Designing a minibinder for a Citrus pectinesterase inhibitor domain

This site asks a binder to cover oily and aromatic side chains on a largely helical surface while accommodating the positive and negative charges among them. Burying nonpolar surface is generally favorable, but burying a charge without a partner is costly.

The target is a pectinesterase inhibitor domain-containing protein from Citrus: MSSVALLFVPLLLQSSISCSASASVSKIKTRLIKETCKHTEYYNLCVASLESDPRSLNADVKELAIILVELLQAKANETLWHVGDLFKKVSDPALYRFYGTCIEEYRAIVERQIPEAIDALQSGDYMVSKKDAEAAAAHADSCEEQFAGETQPFSDQNKAVHGLSLVTSSILGILG

The starting binder has 64 residues: DELKKEVEELAKKVEEQLKKKKKKGDGDDAKKEVERMKAFFFDDDDDDDELIIKFLSYILWKLQ

Predicted structure:
């Protein structure tokens, strides 16, 4: 422990040991995640989303719902900023209304639905948080509908928010 | 200079539409919606006339 090389080697070995232990715990928690995600219409999205977050390794169903709300929040924020950037860059006036409407829909998710869902989750009011998740899906759908029959540069983001919202709603339905 | 004149023209049209909404009893909802959109697009430091024109154009379309 008195040389830099000795300190560096234990840190590398500890990381390898921690990775192996995380893999074993991940297998156990993957089973809970997979059983929980069976209640959703978007099984693969549910599993992929939760398994990507290391907090899911030790989470119960309520904690999985909290993680999903936070993942939804992050995706909605990313989409809001992307649409805002597109609005700032667009030169075709016909597109102003599409991007403007989508900004309003995503602001509703970020500024109203998500904060209410988090507060309701913390209070154990799963019915309220479930309705907030469903409203978030409806907002993403409303944005996508603005482009019916036209090219849409962020449809994948709308689909992701829609899917995460409904996954979250389904899991909150287990709790409530 | 030309952008600033366009901003003034659009702002007048938006104000006219807001006045019409107020007379019909819809103005409170319409004004709240405009303020929500404004807060996203504008900091007090924003002076991008192109962005203001895009915002006012969107608002005018929405109010009509």
């Amino acid at each position: 422990m008195s040389s830099v090389a000795l300190l560096f080697v234990p840190l590398l070995l500890q990381s390898s040991i921690s990775c192996s232990a995380s893999a074993s715990v991940s297998k156990i928690k993957t089973r809970l995640i997979k059983e929980t995600c069976k209640h959703t219409e978007y099984y693969n999205l549910c599993v992929a989303s939760l398994e990507s977050d290391p907090r899911s390794l030790n989470a119960d169903v309520k904690e999985l719902a909290i993680i999903l709300v936070e993942l939804l929040q992050a995706k909605a924020n990313e989409t809001l900023w992307h649409v805002g950037d597109l609005f700032k860059k667009v030169s075709d006036p016909a597109l102003y209304r599409f991007y403007g409407t989508c900004i309003e829909e995503y602001r509703a998710i970020v500024e109203r639905q998500i904060p209410e869902a988090i507060d309701a989750l913390q209070s154990g009011d799963y019915m309220v948080s479930k309705k907030d998740a469903e409203a978030a899906a409806a907002h993403a759908d409303s944005c996508e509908e603005q482009f019916a029959g036209e090219t849409q540069p962020f449809s994948d983001q709308n689909k992701a928010v829609h899917g995460l919202s409904l996954v979250t709603s389904s899991i909150l339905g287990i709790l409530g | 200079d030309e952008l600033k004149k366009e901003v003034e023209e659009l702002a007048k049209k938006v104000e006219e539409q807001l006045k019409k909404k107020k007379k019909k009893g819809d103005g409170d909802d319409a004004k709240k919606e405009v303020e929500r959109m404004k807060a996203f697009f504008f900091d007090d430091d924003d002076d991008d006339d192109e962005l203001i024109i895009k915002f006012l154009s969107y608002i005018l379309w929405k109010l009509q």

All structures and outcomes here come from computation, and none from experiment. Each mutant is made from the best design so far, the incumbent. Mutations are always in the binder, and residues numbered 80 or higher belong to the target.

Do A to V at position 39 and K to R at position 54 strengthen predicted binding? A39 has no steady target contact, while K54 lies against the target's F87, V90 and Y96 and hydrogen bonds to the backbone of K88 and V90. No, predicted binding gets weaker. The mutant has no reliable bound structure, so contacts cannot explain the loss.

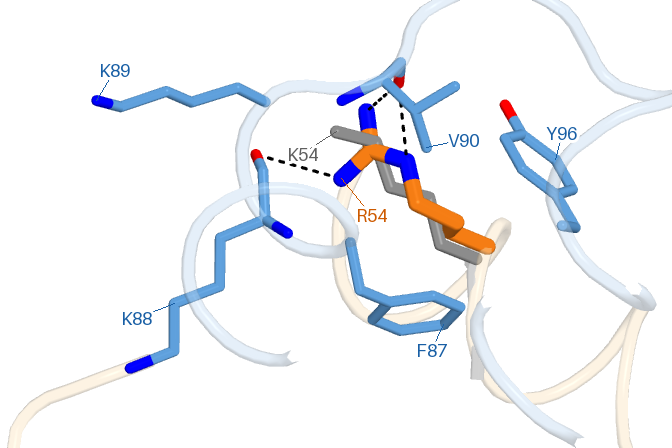
K to R at position 54 near target F87, K88, V90 and Y96, with the old side chain gray, the new one orange and target residues blue. Only one of the repeated predictions is pictured each time, with dashes for its possible hydrogen bonds; some don't hold up in repeat predictions, and the text doesn't count them.

What do R to Q at position 36 and K to E at position 62 do to computed affinity? R36 touches the target's R107 and shares a backbone hydrogen bond with it, and K62 forms a salt bridge with E104. Predicted affinity holds steady, and the incumbent stays. Q36 only grazes R107, and E62 puts a negative charge beside E104. The binder's E33 no longer sits near that same acid, which may offset the cost.

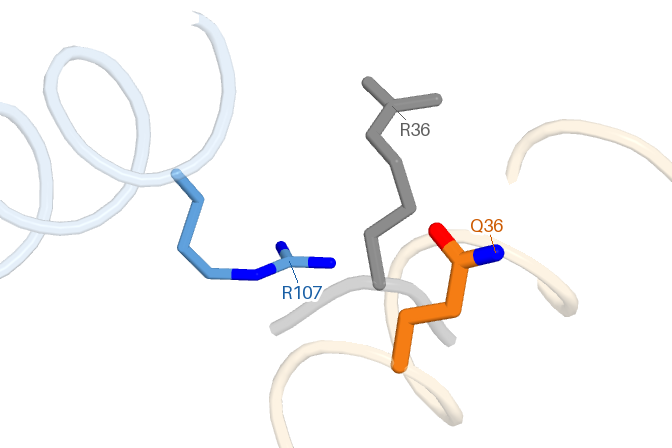
R to Q at position 36 beside target R107.

Which is predicted to bind more strongly, the incumbent or a mutant with W to H at position 61 and K to R at position 62? W61 rests on the target's R97, and K62 pairs with E104. The incumbent is predicted to be stronger. The mutant cannot be placed with confidence. A smaller ring may cover R97 less well, though neither mutation is tested alone.

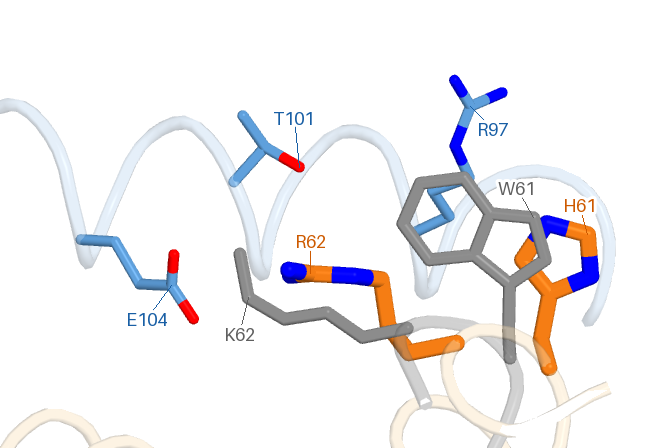
W to H at position 61 and K to R at position 62, with target R97, T101 and E104.

Is modelled binding strengthened by F to W at position 40 and K to N at position 62? F40 nestles against the target's L80, I103 and R107, and K62 bridges to E104. No, computed binding weakens. No dependable bound arrangement emerges, leaving it unclear whether the larger ring or the lost charge matters more.

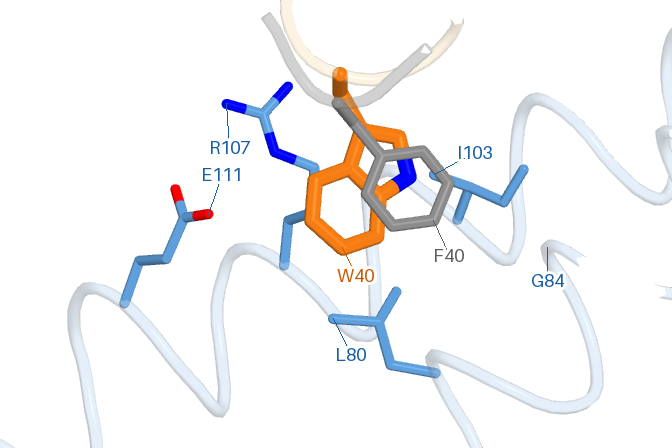
F to W at position 40 among target L80, G84, I103 and R107.

How does predicted affinity respond to F to M at position 40 and F to Y at position 55? F40 contacts the target's L80, I103 and R107, whereas F55 just brushes F87. Modelled affinity changes little, so neither is kept. Y55 meets F87, G100, I103 and E104 and hydrogen bonds to R107, but M40 loses I103. With other contacts also shifting, gains and losses may cancel.

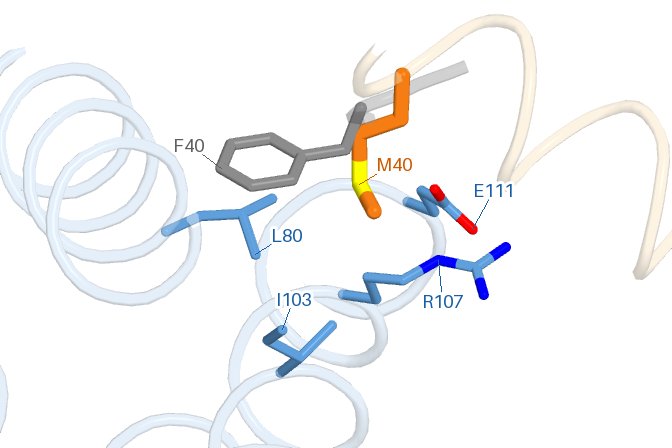
F to M at position 40 near target L80, I103 and R107, with the old binder laid onto the new pose.

How does a mutant with R to I at position 36 and K to E at position 54 rank against the incumbent? R36 leans on the target's R107, and K54 bonds to the backbone of K88 and V90. The incumbent has the stronger predicted binding. The mutant's placement is uncertain, but glutamate cannot donate hydrogen bonds to backbone carbonyls as lysine can, which may contribute.

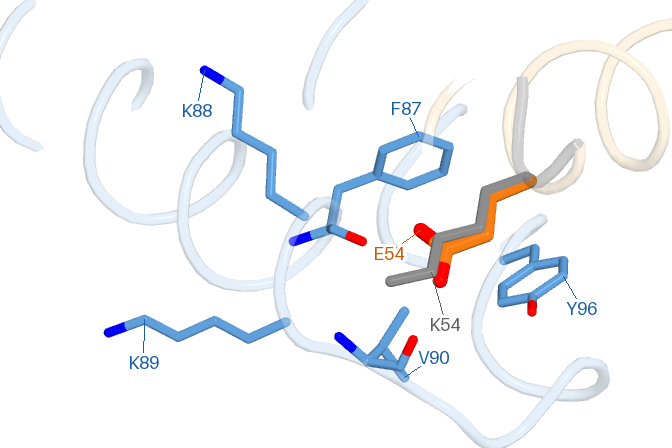
K to E at position 54 near target F87, K88, V90 and Y96, with the mutant laid onto the earlier design's pose.

Do E to N at position 33 and K to Y at position 62 tighten computed binding? Both original residues lie near the target's E104, E33 as a like charge and K62 as a salt bridge partner. No, binding is predicted to weaken. Any relief of repulsion seems insufficient, though there is no trustworthy structure to show why.

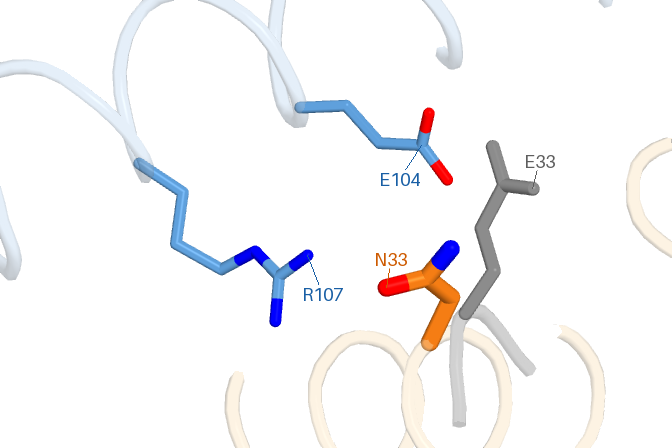
E to N at position 33 beside target E104 and R107.

What do M to F at position 37 and F to L at position 41 do to modelled affinity? M37 touches the target's E104, and F41 touches F87 and I103. They raise predicted affinity greatly, and this mutant becomes the incumbent. F37 covers G100, I103 and E104, while L41 meets F87 and K88. The binder's F40 also gains W81, and its Y58 gains F87. Glycine leaves room on a helix surface, so a ring over G100 plausibly improves the fit, although the credit belongs to the pair.

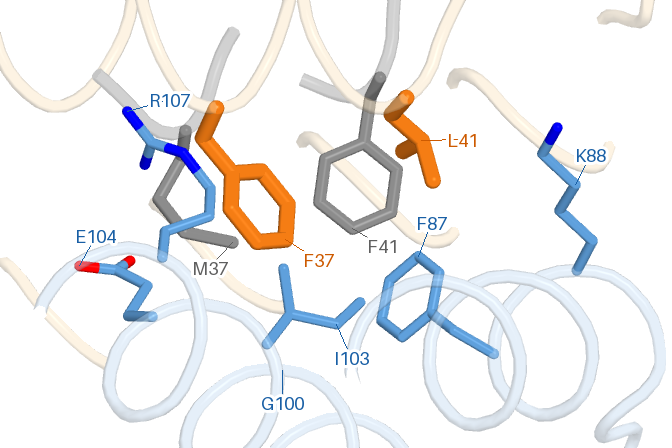
M to F at position 37 and F to L at position 41, with target F87, K88, G100, I103 and E104.

Which is expected to be stronger, this new incumbent or a mutant with L to I at position 41 and K to L at position 54? L41 contacts the target's F87 and K88, and K54 bonds to the backbone of K88 and V90. The prediction favors the incumbent. I41 keeps F87 and makes a backbone hydrogen bond to K88. L54 preserves lysine's packing but loses its hydrogen bonds, a likely part of the decline.

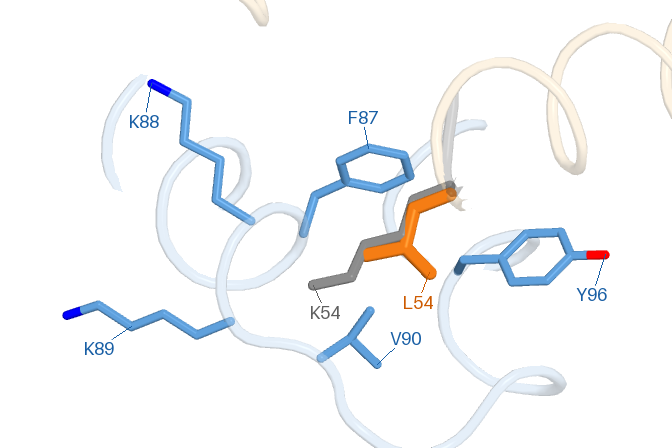
K to L at position 54 near target F87, K88, V90 and Y96.

Does predicted binding improve with F to W at position 40 and K to G at position 54? F40 now contacts the target's L80, W81, G84, I103 and R107, while K54 lies along F87, V90 and Y96. No, modelled binding gets weaker. W40 keeps the same neighbors, but G54 hardly reaches the target, so losing lysine's packing and hydrogen bonds is the likelier cause.

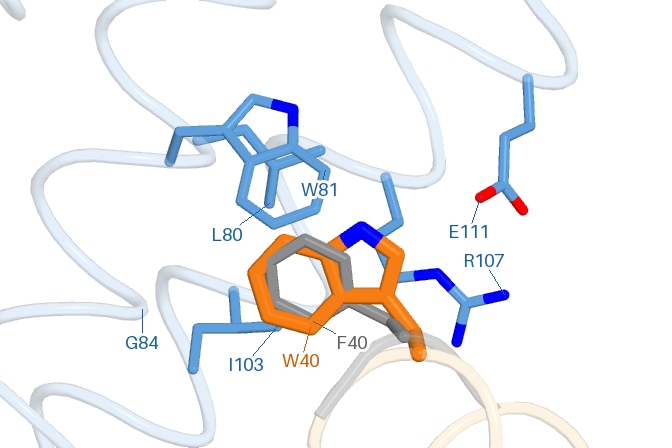
F to W at position 40 among target L80, W81, G84, I103 and R107.

What happens to computed affinity with L to N at position 51 and W to Y at position 61? L51 sits against the target's F87 and K88, and W61 against R97. Predicted affinity falls sharply. N51 retains only a glancing contact with K88, while Y61 still meets R97. Lost nonpolar cover on F87, perhaps with the smaller ring, may outweigh a new salt bridge from the binder's E33 to R107.

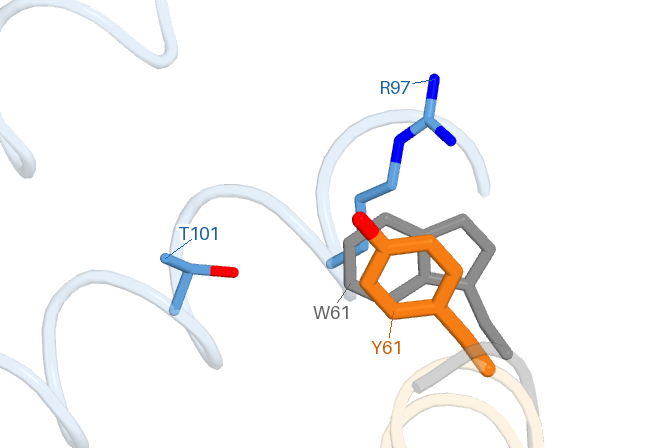
W to Y at position 61 beside target R97 and T101.

Where does a mutant with E to Q at position 33 and K to F at position 54 rank? E33 is near the target's E104, and K54 bonds to the backbone of K88 and V90. The incumbent is predicted to bind far more strongly. The mutant yields no convincing complex. A rigid ring with no hydrogen bond donor may suit position 54 poorly, though the other mutation could contribute.

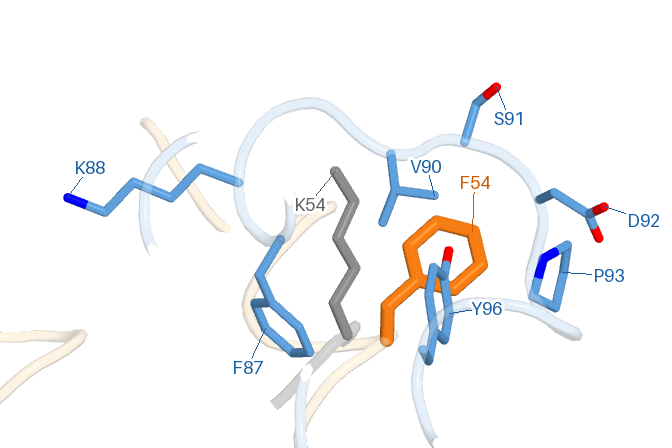
K to F at position 54 near target F87, K88, V90 and Y96, with the mutant laid onto the earlier design's pose.

Do R to K at position 36 and S to D at position 57 strengthen modelled binding? R36 now sits near the like charge of the target's R107, and S57 touches Y96. Yes, predicted binding strengthens, and both are carried forward. D57 hydrogen bonds to Y96 and forms a salt bridge with R97, while K36 rests against R107 despite their like charges. The binder's K54 and Y58 gain bonds to the target backbone. Giving R97 an acidic partner is a plausible reason, though it is not isolated.

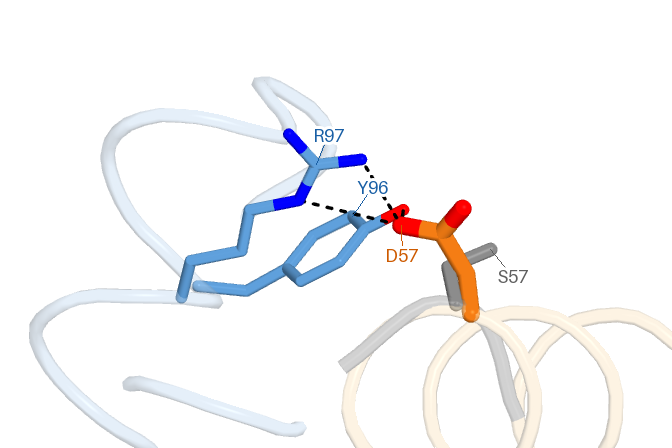
S to D at position 57 beside target Y96 and R97.

What do I to F at position 59 and K to R at position 62 do to predicted affinity? I59 has no consistent target contact, and K62 now touches the target's E104 without a salt bridge. They raise computed affinity, making this the incumbent. R62 forms a salt bridge with E104, F59 only skims that residue, and the binder's W61 gains T101. Arginine's longer reach may help in this setting, although the same mutation was in a losing mutant alongside H61.

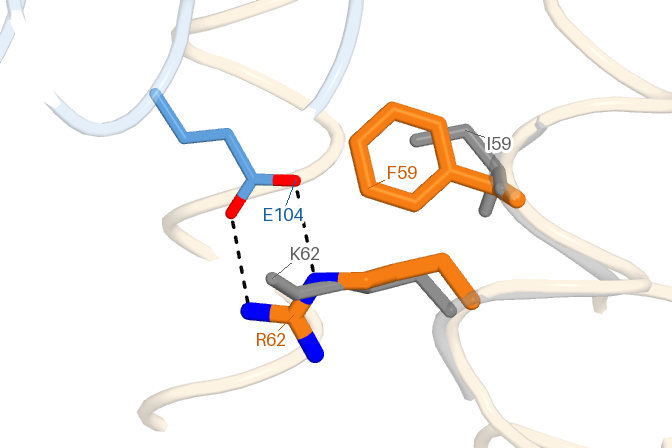
I to F at position 59 and K to R at position 62, with target E104.

Which has the stronger predicted binding, the incumbent or a mutant with L to W at position 41 and W to Y at position 61? L41 contacts the target's F87 and K88, with a backbone hydrogen bond to K88, and W61 spans R97 and T101. The incumbent is predicted to lead by a wide margin. W41 reaches I103 but loses the hydrogen bond, Y61 loses T101, and the binder's F37 loses F87. Bulk at position 41 may disturb neighboring packing, but Y61 has now accompanied two large losses and is also suspect.

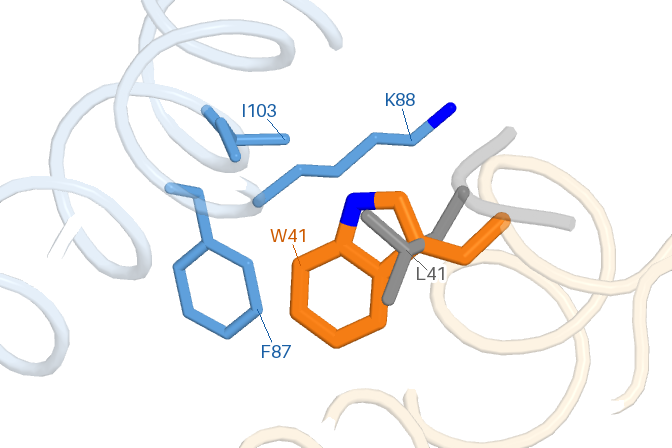
L to W at position 41 among target F87, K88 and I103.

Do E to L at position 33 and L to M at position 51 strengthen computed binding? E33 remains near the target's E104 but now also forms a salt bridge with R107, and L51 touches F87 and K88. No, binding is expected to weaken. L33 rests on E104 and cannot form the bridge, M51 loses F87, and the binder's Y58 loses its packing against E104. Any of these could account for the drop.

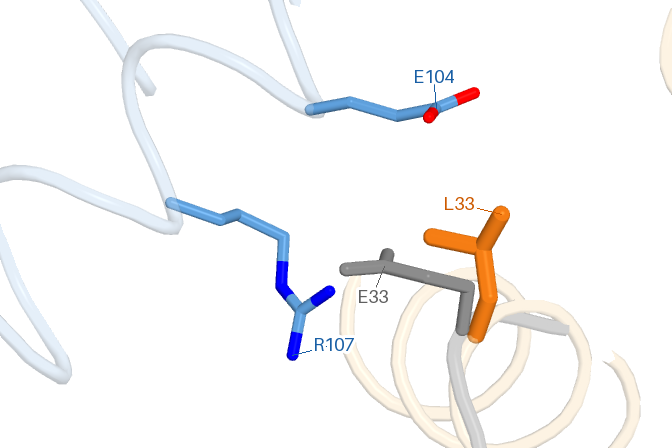
E to L at position 33 beside target E104 and R107.

The best design overall adds K36, F37, L41, D57, F59 and R62 to the starting binder and is predicted to bind far more strongly than it: DELKKEVEELAKKVEEQLKKKKKKGDGDDAKKEVEKFKAFLFDDDDDDDELIIKFLDYFLWRLQ

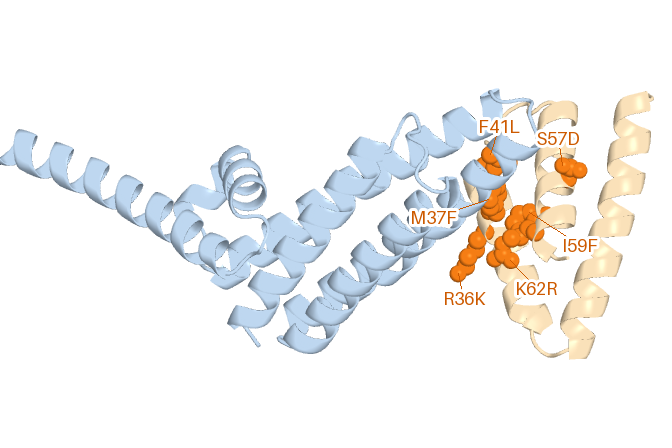
The final complex, with the target pale blue, the binder pale orange and side chains that differ from the start as orange spheres.

The predictions favor a nonpolar center built from the binder's second and third helices. Aromatic F37 covers the target's G100 and I103, F40 meets L80 and W81, and leucines at positions 41 and 51 contact F87 and K88. The binder's W61 lies over R97 and T101. Its Y58 packs broadly and hydrogen bonds to E104, although no mutant tests it.

Around that center, the predictions favor matched polar partners: lysine at position 54 for the target backbone from F87 to V90, aspartate at 57 for Y96 and R97, arginine at 62 for E104, and perhaps glutamate at 33 for R107. They discourage replacing K54, since every mutant that does so fares worse, and also disfavor shrinking the ring at position 61, placing tryptophan at 41, or giving up the contact between position 51 and F87. Because all mutations come in pairs, each preference for a single position remains an inference.